Building a helical minibinder around Phe26 of a PolX protein

How does a small protein hold on to a surface that is greasy in one spot and positively charged right beside it? That is the problem posed by this site on the target, DNA polymerase/3'-5' exonuclease PolX from Verrucomicrobiota. The target's Phe26 offers an aromatic ring, but Lys27 and Arg29 sit next to it. Further along, Ala30, Ala33 and Ile37 give a flatter, greasy helical stretch, and a loop with Pro58, Gly59 and Gly61 borders the site. A binder has to cover the oily parts and also answer the positive charge.

Target sequence: MMEKNDIASVLDEIATFMELTGENPFKIRAYSAGARILENMTEDLGEVIASGKLADIPGLGEALVDKITTLRRDGVLPFHQKLKASIPAGLLEVMQIPGSARRRSARSGRSSPSRISRN

The starting binder is a 64-residue bundle of three helices. Helix 1 and helix 3 approach Phe26, while helix 2 runs from Phe26 past Arg29 and Ala33 towards Ile37 and the loop.

Starting binder: DSPEEAALAAMSPEELAEAAEAARDYLNYLLSLVRQGEDTPEMRRLVRRTARLYREIRRRLEQQ

Co-folded model of the target and the binder:
Amino acid sequence: MMEKNDIASVLDEIATFMELTGENPFKIRAYSAGARILENMTEDLGEVIASGKLADIPGLGEALVDKITTLRRDGVLPFHQKLKASIPAGLLEVMQIPGSARRRSARSGRSSPSRISRN
Amino acid sequence: DSPEEAALAAMSPEELAEAAEAARDYLNYLLSLVRQGEDTPEMRRLVRRTARLYREIRRRLEQQ
């Protein structure tokens, strides 16, 4: 089962991928908000899901509740995997987005000037 | 605002419906933060802007 903060990281990554692919900006904001909700949640996520109360939290609509539940249960979300596959791998590395190729784990874009360099 | 307004103008009815739901969820989240004490000028501007955008999306959905 995926931990709450790891689920939040996946939601942030989805929001980033949505932004890169020109998705609906309102959905992008909703996913980012979902990440913040999970990070700040003091309740046990497993208990909230089991009691059916996740949908009662302001900011969590049906789509996010379903995706959070799936990530908690399965540790992987097909929607997320498909979206990630649509992003060129080189772009993922340059941005050093959470969920990039595991062995690289470097971080992106500190205060470096422009990284327009070499592609 | 230009980016949001441009996005709305390009949306299909299905996309507008999704945007309405997402905007409502986000607005509820922001309002919950305000109720919890995050009541800054920046947050108030964001709430008002989000509410305005939500109403605009609904108007486009309801117009025929």
């Amino acid at each position: 089962m995926m931990e709450k903060n790891d689920i939040a990281s996946v939601l942030d990554e989805i929001a980033t991928f949505m932004e890169l692919t020109g998705e609906n900006p309102f959905k992008i904001r909703a996913y980012s908000a979902g990440a913040r909700i999970l990070e700040n949640m003091t309740e046990d996520l497993g208990e909230v899901i089991a009691s059916g109360k996740l949908a009662d939290i302001p900011g969590l609509g049906e789509a996010l509740v379903d995706k959070i539940t799936t990530l908690r249960r399965d540790g992987v979300l097909p929607f997320h995997q498909k979206l990630k596959a649509s992003i060129p791998a080189g772009l993922l590395e340059v941005m050093q987005i959470p969920g990039s190729a595991r062995r690289r784990s470097a971080r992106s874009g500190r205060s470096s000037p422009s990284r327009i360099s070499r592609n | 605002d230009s980016p949001e307004e441009a996005a709305l103008a390009a949306m299909s009815p299905e996309e507008l419906a999704e945007a309405a739901e997402a905007a409502r969820d986000y607005l509820n989240y922001l309002l919950s933060l305000v109720r919890q004490g995050e009541d800054t000028p920046e947050m108030r501007r964001l709430v008002r802007r989000t509410a305005r955008l939500y109403r605009e999306i609904r108007r486009r959905l309801e117009q025929q």

Structures and binding effects alike are computed, the latter read from how a structure prediction model rates each interface; nothing here is measured. Each mutant is compared with the reference, meaning the best design so far, which at first is the starting binder.

Q: Glu18 lies on helix 2 of the binder. What happens with the change Glu18Gln, which keeps the size but removes the negative charge?
A: The mutant is predicted to impair binding severely, so the reference stays. In the reference, Glu18 forms a salt bridge with the target's Lys27. With glutamine, the model does not settle on a reliable placement, so no new contacts can be read. A likely reason is that a neutral side chain cannot pair with the lysine's charge.

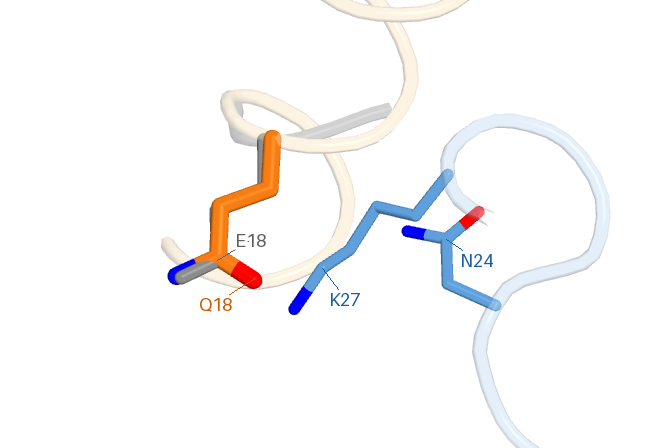
Close-up of Glu18Gln, laid onto the earlier design's pose, with the old side chain gray, the new one orange and target residues Asn24 and Lys27 blue. Only one of the repeated predictions is pictured each time, with dashes for its possible hydrogen bonds; some don't hold up in repeat predictions, and the text doesn't count them.

Q: Tyr26 sits two turns further along helix 2. What does the change Tyr26Glu do, swapping an aromatic ring for an acid?
A: It is expected to be a much weaker binder, and it is not carried forward. Tyr26 lies against the target's Arg29 and Ala33. The glutamate version again has no trustworthy predicted placement. An acid might be thought to suit Arg29, but it cannot replace the ring's broad greasy surface, which is probably what matters here.

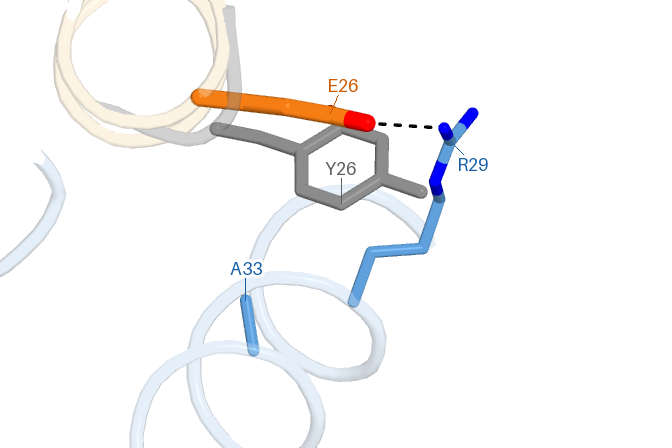
Close-up of Tyr26Glu, with target residues Arg29 and Ala33.

Q: Leu53 is on helix 3. How does the change Leu53Val, a trim to a smaller greasy side chain, fare?
A: The mutant scores below the reference, which is kept. Both leucine and valine touch the target's Phe26, and the binder's Ala23 gains contact with that ring. Helix 1 loses more: Glu4 gives up its contact with Phe26 and its salt bridge with Arg29, and Leu8 leaves Phe26. Valine's smaller size may leave Phe26 less well covered.

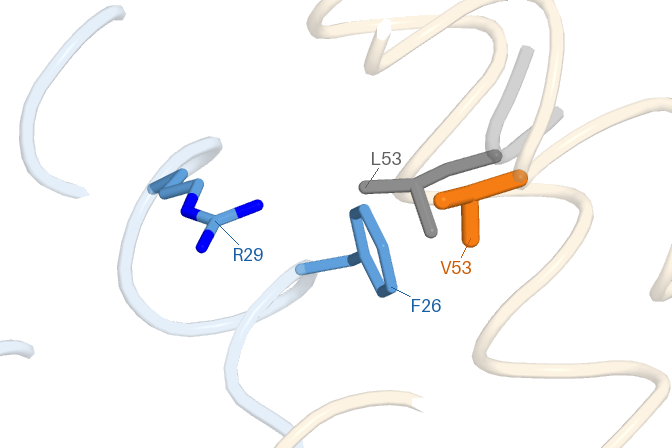
Close-up of Leu53Val, with target residues Phe26 and Arg29.

Q: Glu4 is near the start of helix 1. What follows from the change Glu4Asp, which keeps the charge on a shorter side chain?
A: This change is predicted to boost binding by a large margin, and the mutant becomes the new reference. Glu4 touches Phe26 and Arg29 and forms a salt bridge with Arg29. Asp4 keeps the salt bridge and the Phe26 contact but no longer lies along Arg29, while the binder's Met11 now reaches Asn24. The shorter acid may simply fit better between ring and arginine, though the contacts alone do not account for so large a gain.

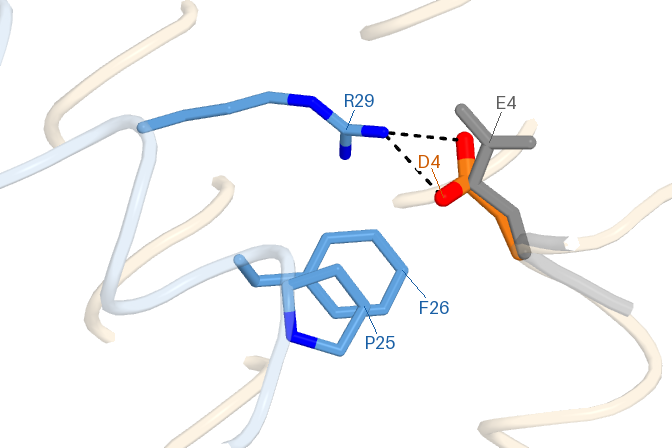
Close-up of Glu4Asp, with target residues Pro25, Phe26 and Arg29.

Q: Leu8 is one turn along helix 1 from position 4. What does the change Leu8Ile do, rearranging the same number of carbons?
A: It scores above the reference and replaces it, so the binder now carries both Asp4 and Ile8. Leucine and isoleucine both rest on Phe26. Elsewhere, Met11 loses Asn24 and Ala19 loses Phe26, so the contact pattern does not explain the improvement. The difference may lie in how the branched side chain fits, but that is only a guess.

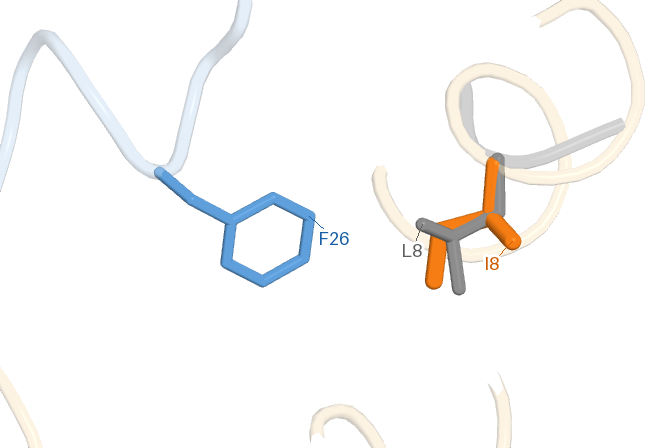
Close-up of Leu8Ile, with target residue Phe26.

Q: Tyr29 is on helix 2, at the end of the site away from Phe26. What comes of the change Tyr29Met, from a ring to a flexible chain?
A: The mutant is expected to be a weaker binder, and the reference holds. Tyr29 covers the target's Ala33 and Ile37. Met29 touches those and also Ala30, Gly59 and Leu60, and Ser32 gains a hydrogen bond to the backbone of Pro58. Yet Asp4 and Met11 lose Phe26, and Ala7 loses Pro25. Losing the aromatic ring seems to cost more than the wider reach returns.

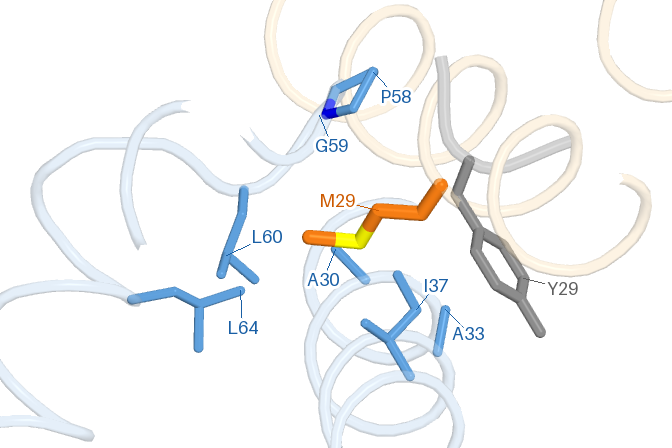
Close-up of Tyr29Met, with target residues including Ala33, Ile37, Gly59 and Leu60.

Q: Ile57 sits one turn beyond Leu53 on helix 3. What is the effect of the change Ile57Leu, one greasy side chain for another?
A: Hardly any: the mutant scores level with the reference, which is retained. Either residue rests on Phe26, and Ala19 gains a contact with the same ring. The two side chains are alike in size and greasiness, which probably explains the tie.

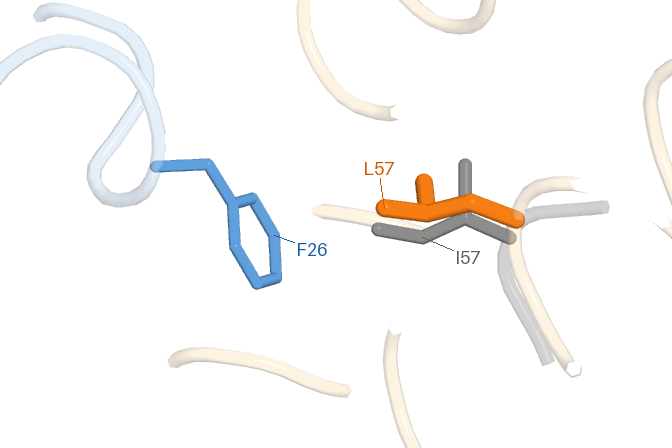
Close-up of Ile57Leu, with target residue Phe26.

Q: Position 4 now holds aspartate. What if the change Asp4Glu lengthens it again, this time with Ile8 in place?
A: Binding is predicted to diminish, so Asp4 remains. Aspartate touches Phe26 and pairs with Arg29; glutamate does both and adds packing against Arg29. The extra contact does not make up the difference. Together with the earlier swap, this suggests that the shorter acid suits the spot better, whichever residue is at position 8.

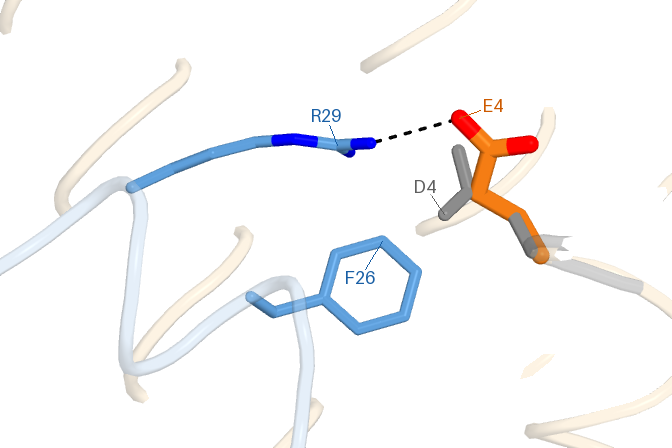
Close-up of Asp4Glu, with the old binder laid onto the new pose and target residues Phe26 and Arg29.

Q: Leu53 on helix 3 lies within reach of a positive charge. What does the change Leu53Glu bring, offering an acid there?
A: It is computed to be unfavorable, and the reference is unchanged. Leucine rests on Phe26. Glutamate still touches the ring and gains a salt bridge with Arg29, while Ala19 also picks up Phe26. The likely cost is a charged group where a greasy one covers the aromatic ring.

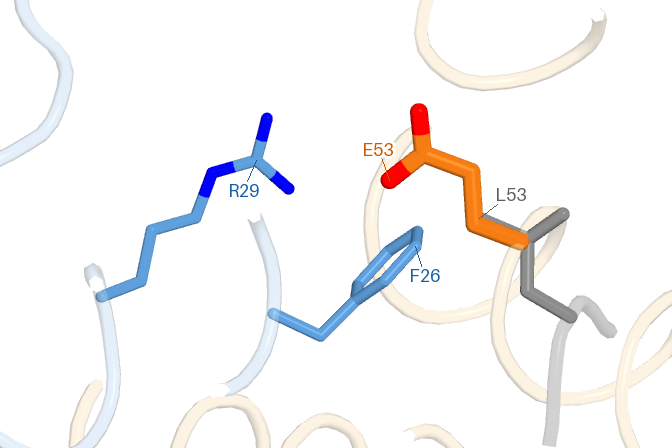
Close-up of Leu53Glu, with target residues Phe26 and Arg29.

Q: Ala22 is on the face of helix 2 that meets the target. What does the change Ala22Gly do, removing its only side-chain carbon?
A: The mutant is predicted to bind about as well as the reference, which stays in place. Alanine sits against Phe26 and Lys27; glycine makes only faint contact with them and with Ala30. Glu18 gains packing on Lys27, and Ala19 gains Phe26. The alanine's small side chain probably contributes little by itself.

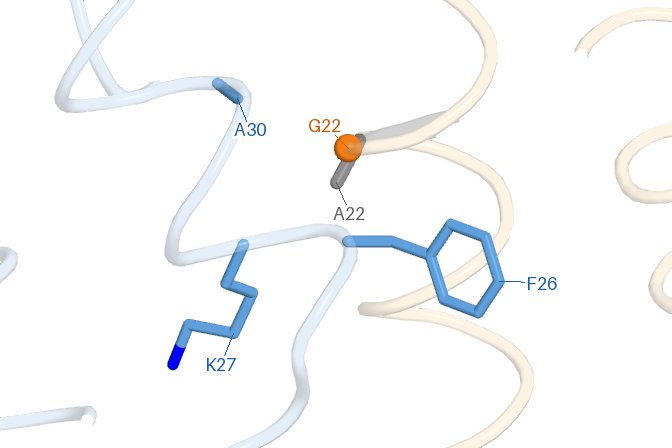
Close-up of Ala22Gly, with target residues Phe26, Lys27 and Ala30.

Q: Ala23 is the next residue on helix 2. What happens when the change Ala23Tyr puts a large aromatic ring there?
A: Binding is predicted to be strongly impaired, and the mutant is set aside. Alanine touches Phe26. Tyrosine touches Phe26 and Arg29 and adds a hydrogen bond to Arg29, and Asp25 gains one to the backbone of Gly61. On paper this is a richer interface, so the contacts do not explain the drop; the ring may be too bulky for the space.

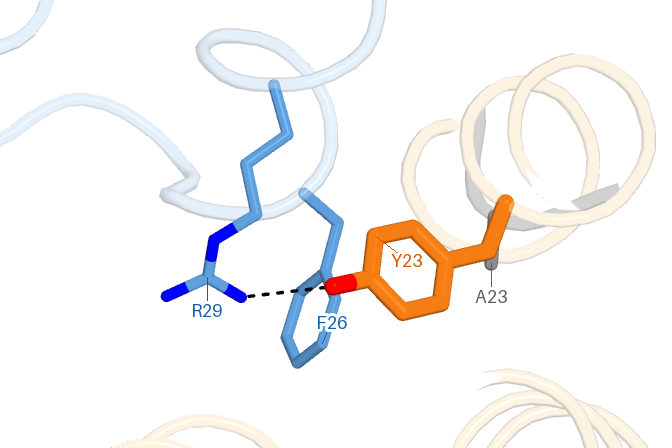
Close-up of Ala23Tyr, with target residues Phe26 and Arg29.

Q: Back at position 22, what does the change Ala22Ile do, adding greasy bulk?
A: This mutant is expected to be a far weaker binder, and Ala22 stays. Isoleucine touches Phe26 and Lys27 just as alanine does. Ala19 gains Phe26 and Tyr29 gains Gly59, but Asp4 loses its contact with Phe26. Since glycine is tolerated here, excess size is the probable trouble.

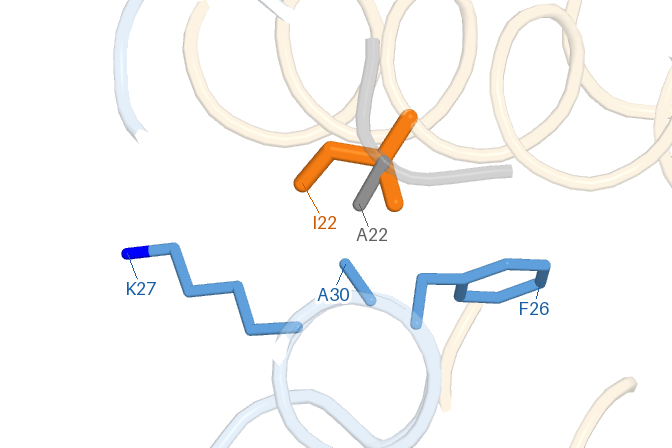
Close-up of Ala22Ile, with target residues Phe26, Lys27 and Ala30.

Q: Ala7 is on helix 1, beside Ile8. What is the result of the change Ala7Ile, a larger greasy side chain?
A: The mutant scores below the reference, so alanine is kept. Both versions lie against the target's Pro25, and Ala19 gains Phe26. Nothing visible is lost, so the contacts leave the result unexplained; the added bulk may be hard to accommodate.

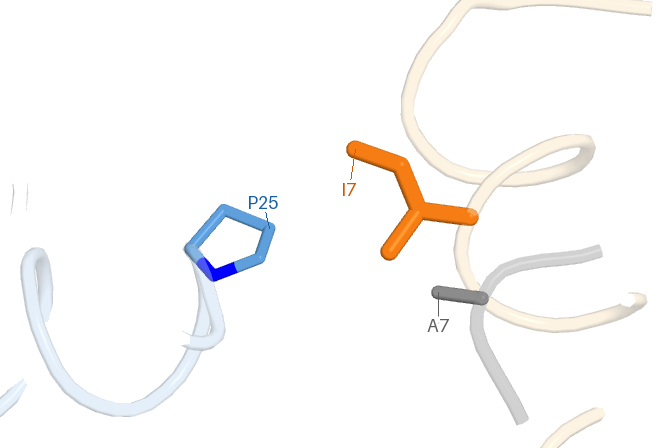
Close-up of Ala7Ile, with target residue Pro25.

Q: Tyr29 on helix 2 can also be made small and polar. What does the change Tyr29Asn do?
A: It is computed to be highly unfavorable, and the reference survives. Asparagine still touches Ala33 and Ile37, adds Gly59, and forms a hydrogen bond to the backbone of Ala30. Meanwhile Glu18 loses its salt bridge with Lys27, Ala7 loses Pro25 and Met11 loses Phe26. As with methionine, the aromatic ring is gone, and here a polar group faces a largely greasy patch.

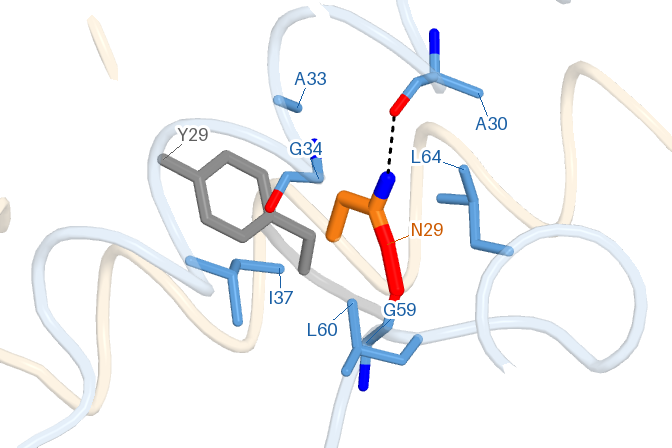
Close-up of Tyr29Asn, with target residues including Ala30, Ala33, Ile37 and Gly59.

Q: What does the change Ala22Ser do on helix 2, adding one small polar group?
A: No real difference is predicted, and the reference carries on. Serine touches Phe26 and Lys27 as alanine does, and no other contact shifts. Serine is only slightly larger than alanine, which fits the idea that small residues are interchangeable here.

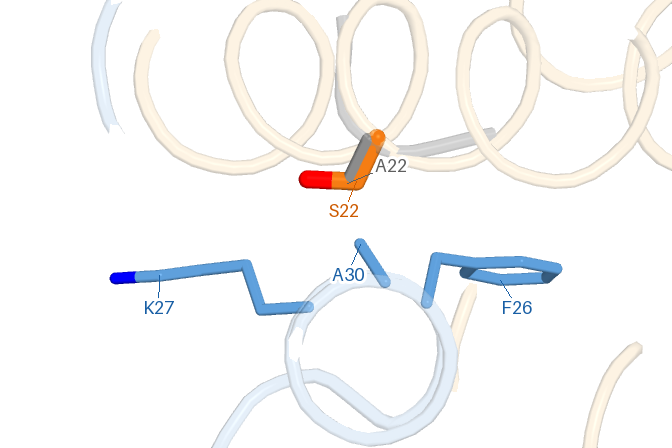
Close-up of Ala22Ser, with target residues Phe26, Lys27 and Ala30.

Q: Ala19 is on helix 2, near the target's Asn24. What does the change Ala19Thr do, adding both bulk and a hydroxyl?
A: The mutant is predicted to impair binding, so Ala19 remains. Alanine only grazes Asn24 and Phe26. Threonine packs on both and forms a hydrogen bond with Asn24, Asp25 gains one to the backbone of Gly61, and Glu18 no longer sits near the like-charged Glu23 of the target. All of this looks helpful, so the contacts do not explain the loss.

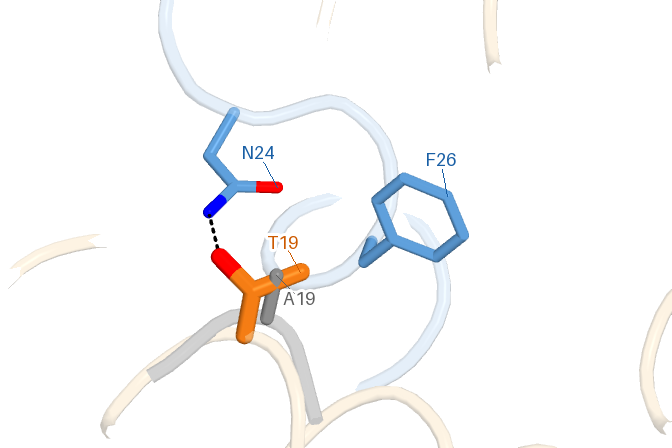
Close-up of Ala19Thr, with target residues Asn24 and Phe26.

Q: Tyr26 on helix 2 has been tried as glutamate. What about the change Tyr26Asp, a shorter acid?
A: It is expected to be a much weaker binder, and tyrosine is kept. The ring's contacts with Arg29 and Ala33 have no readable replacement, because the model finds no dependable placement for this mutant. As with glutamate, a small charged group probably cannot stand in for a large aromatic one.

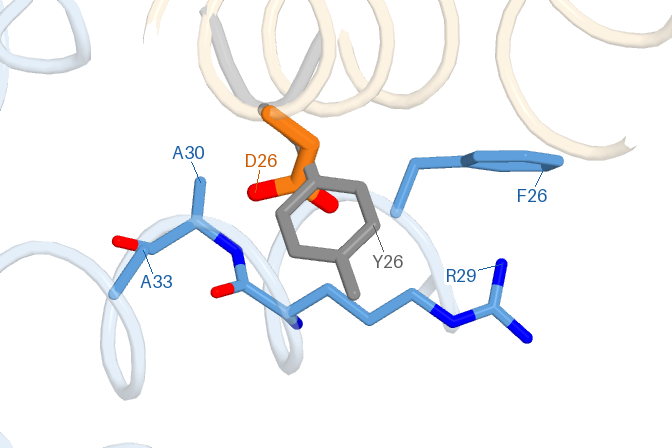
Close-up of Tyr26Asp, laid onto the earlier design's pose, with target residues including Arg29 and Ala33.

Q: Glu15 is at the start of helix 2. What does the change Glu15Gln do, removing its charge?
A: The mutant scores about the same as the reference, which is not replaced. Both glutamate and glutamine come no closer than the fringe of Asn24. With so little contact, the charge at this position probably matters little.

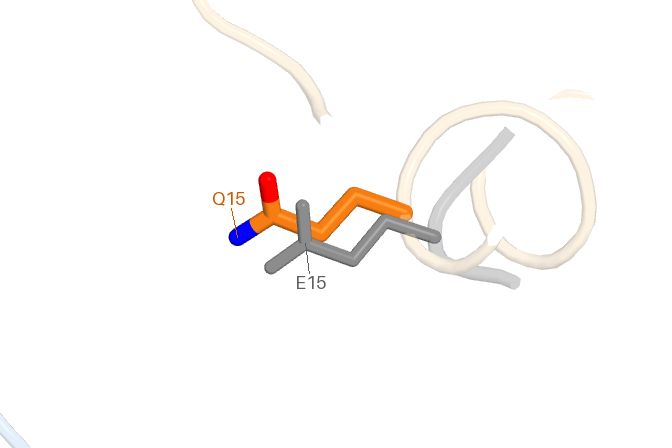
Close-up of Glu15Gln on helix 2, with no target residue near enough to be drawn.

The best design overall is therefore the starting binder with two changes, Glu4Asp and Leu8Ile. It is predicted to bind far better than the start.

Final binder: DSPDEAAIAAMSPEELAEAAEAARDYLNYLLSLVRQGEDTPEMRRLVRRTARLYREIRRRLEQQ

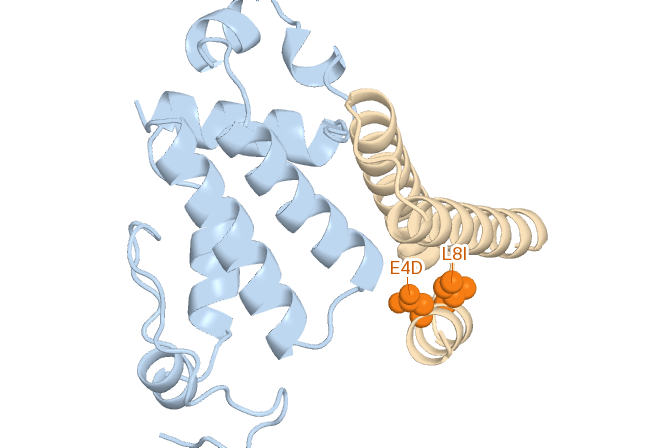
The whole final complex, with the target pale blue, the binder pale orange, and the side chains that differ from the start shown as orange spheres.

What does this target want from a binder? The predictions favor a greasy cover over the target's Phe26, with isoleucine at position 8, leucine at 53, and either isoleucine or leucine at 57. At 53, both a smaller side chain and an acid score lower, even though the acid gains a salt bridge. Charge is best placed at the edges of that cover: a short acid at position 4 for Arg29, and glutamate at 18 for Lys27, where a neutral look-alike fares far worse.

Along helix 2, the predictions favor tyrosine at 26 and 29. Acids at 26 and non-aromatic replacements at 29 all score lower. Where the helices come close to the target, small residues are preferred: alanine, glycine or serine at 22, and alanine at 7, 19 and 23, where the one larger residue tried at each does worse. Position 15 looks free to vary between glutamate and glutamine.

The wider lesson is to distrust a simple tally of contacts. Several mutants gain hydrogen bonds or packing and are still predicted to bind less well, so a new contact is worth little if it costs fit around Phe26 or the tyrosines. Why isoleucine helps at position 8, and why threonine hurts at 19, remains open.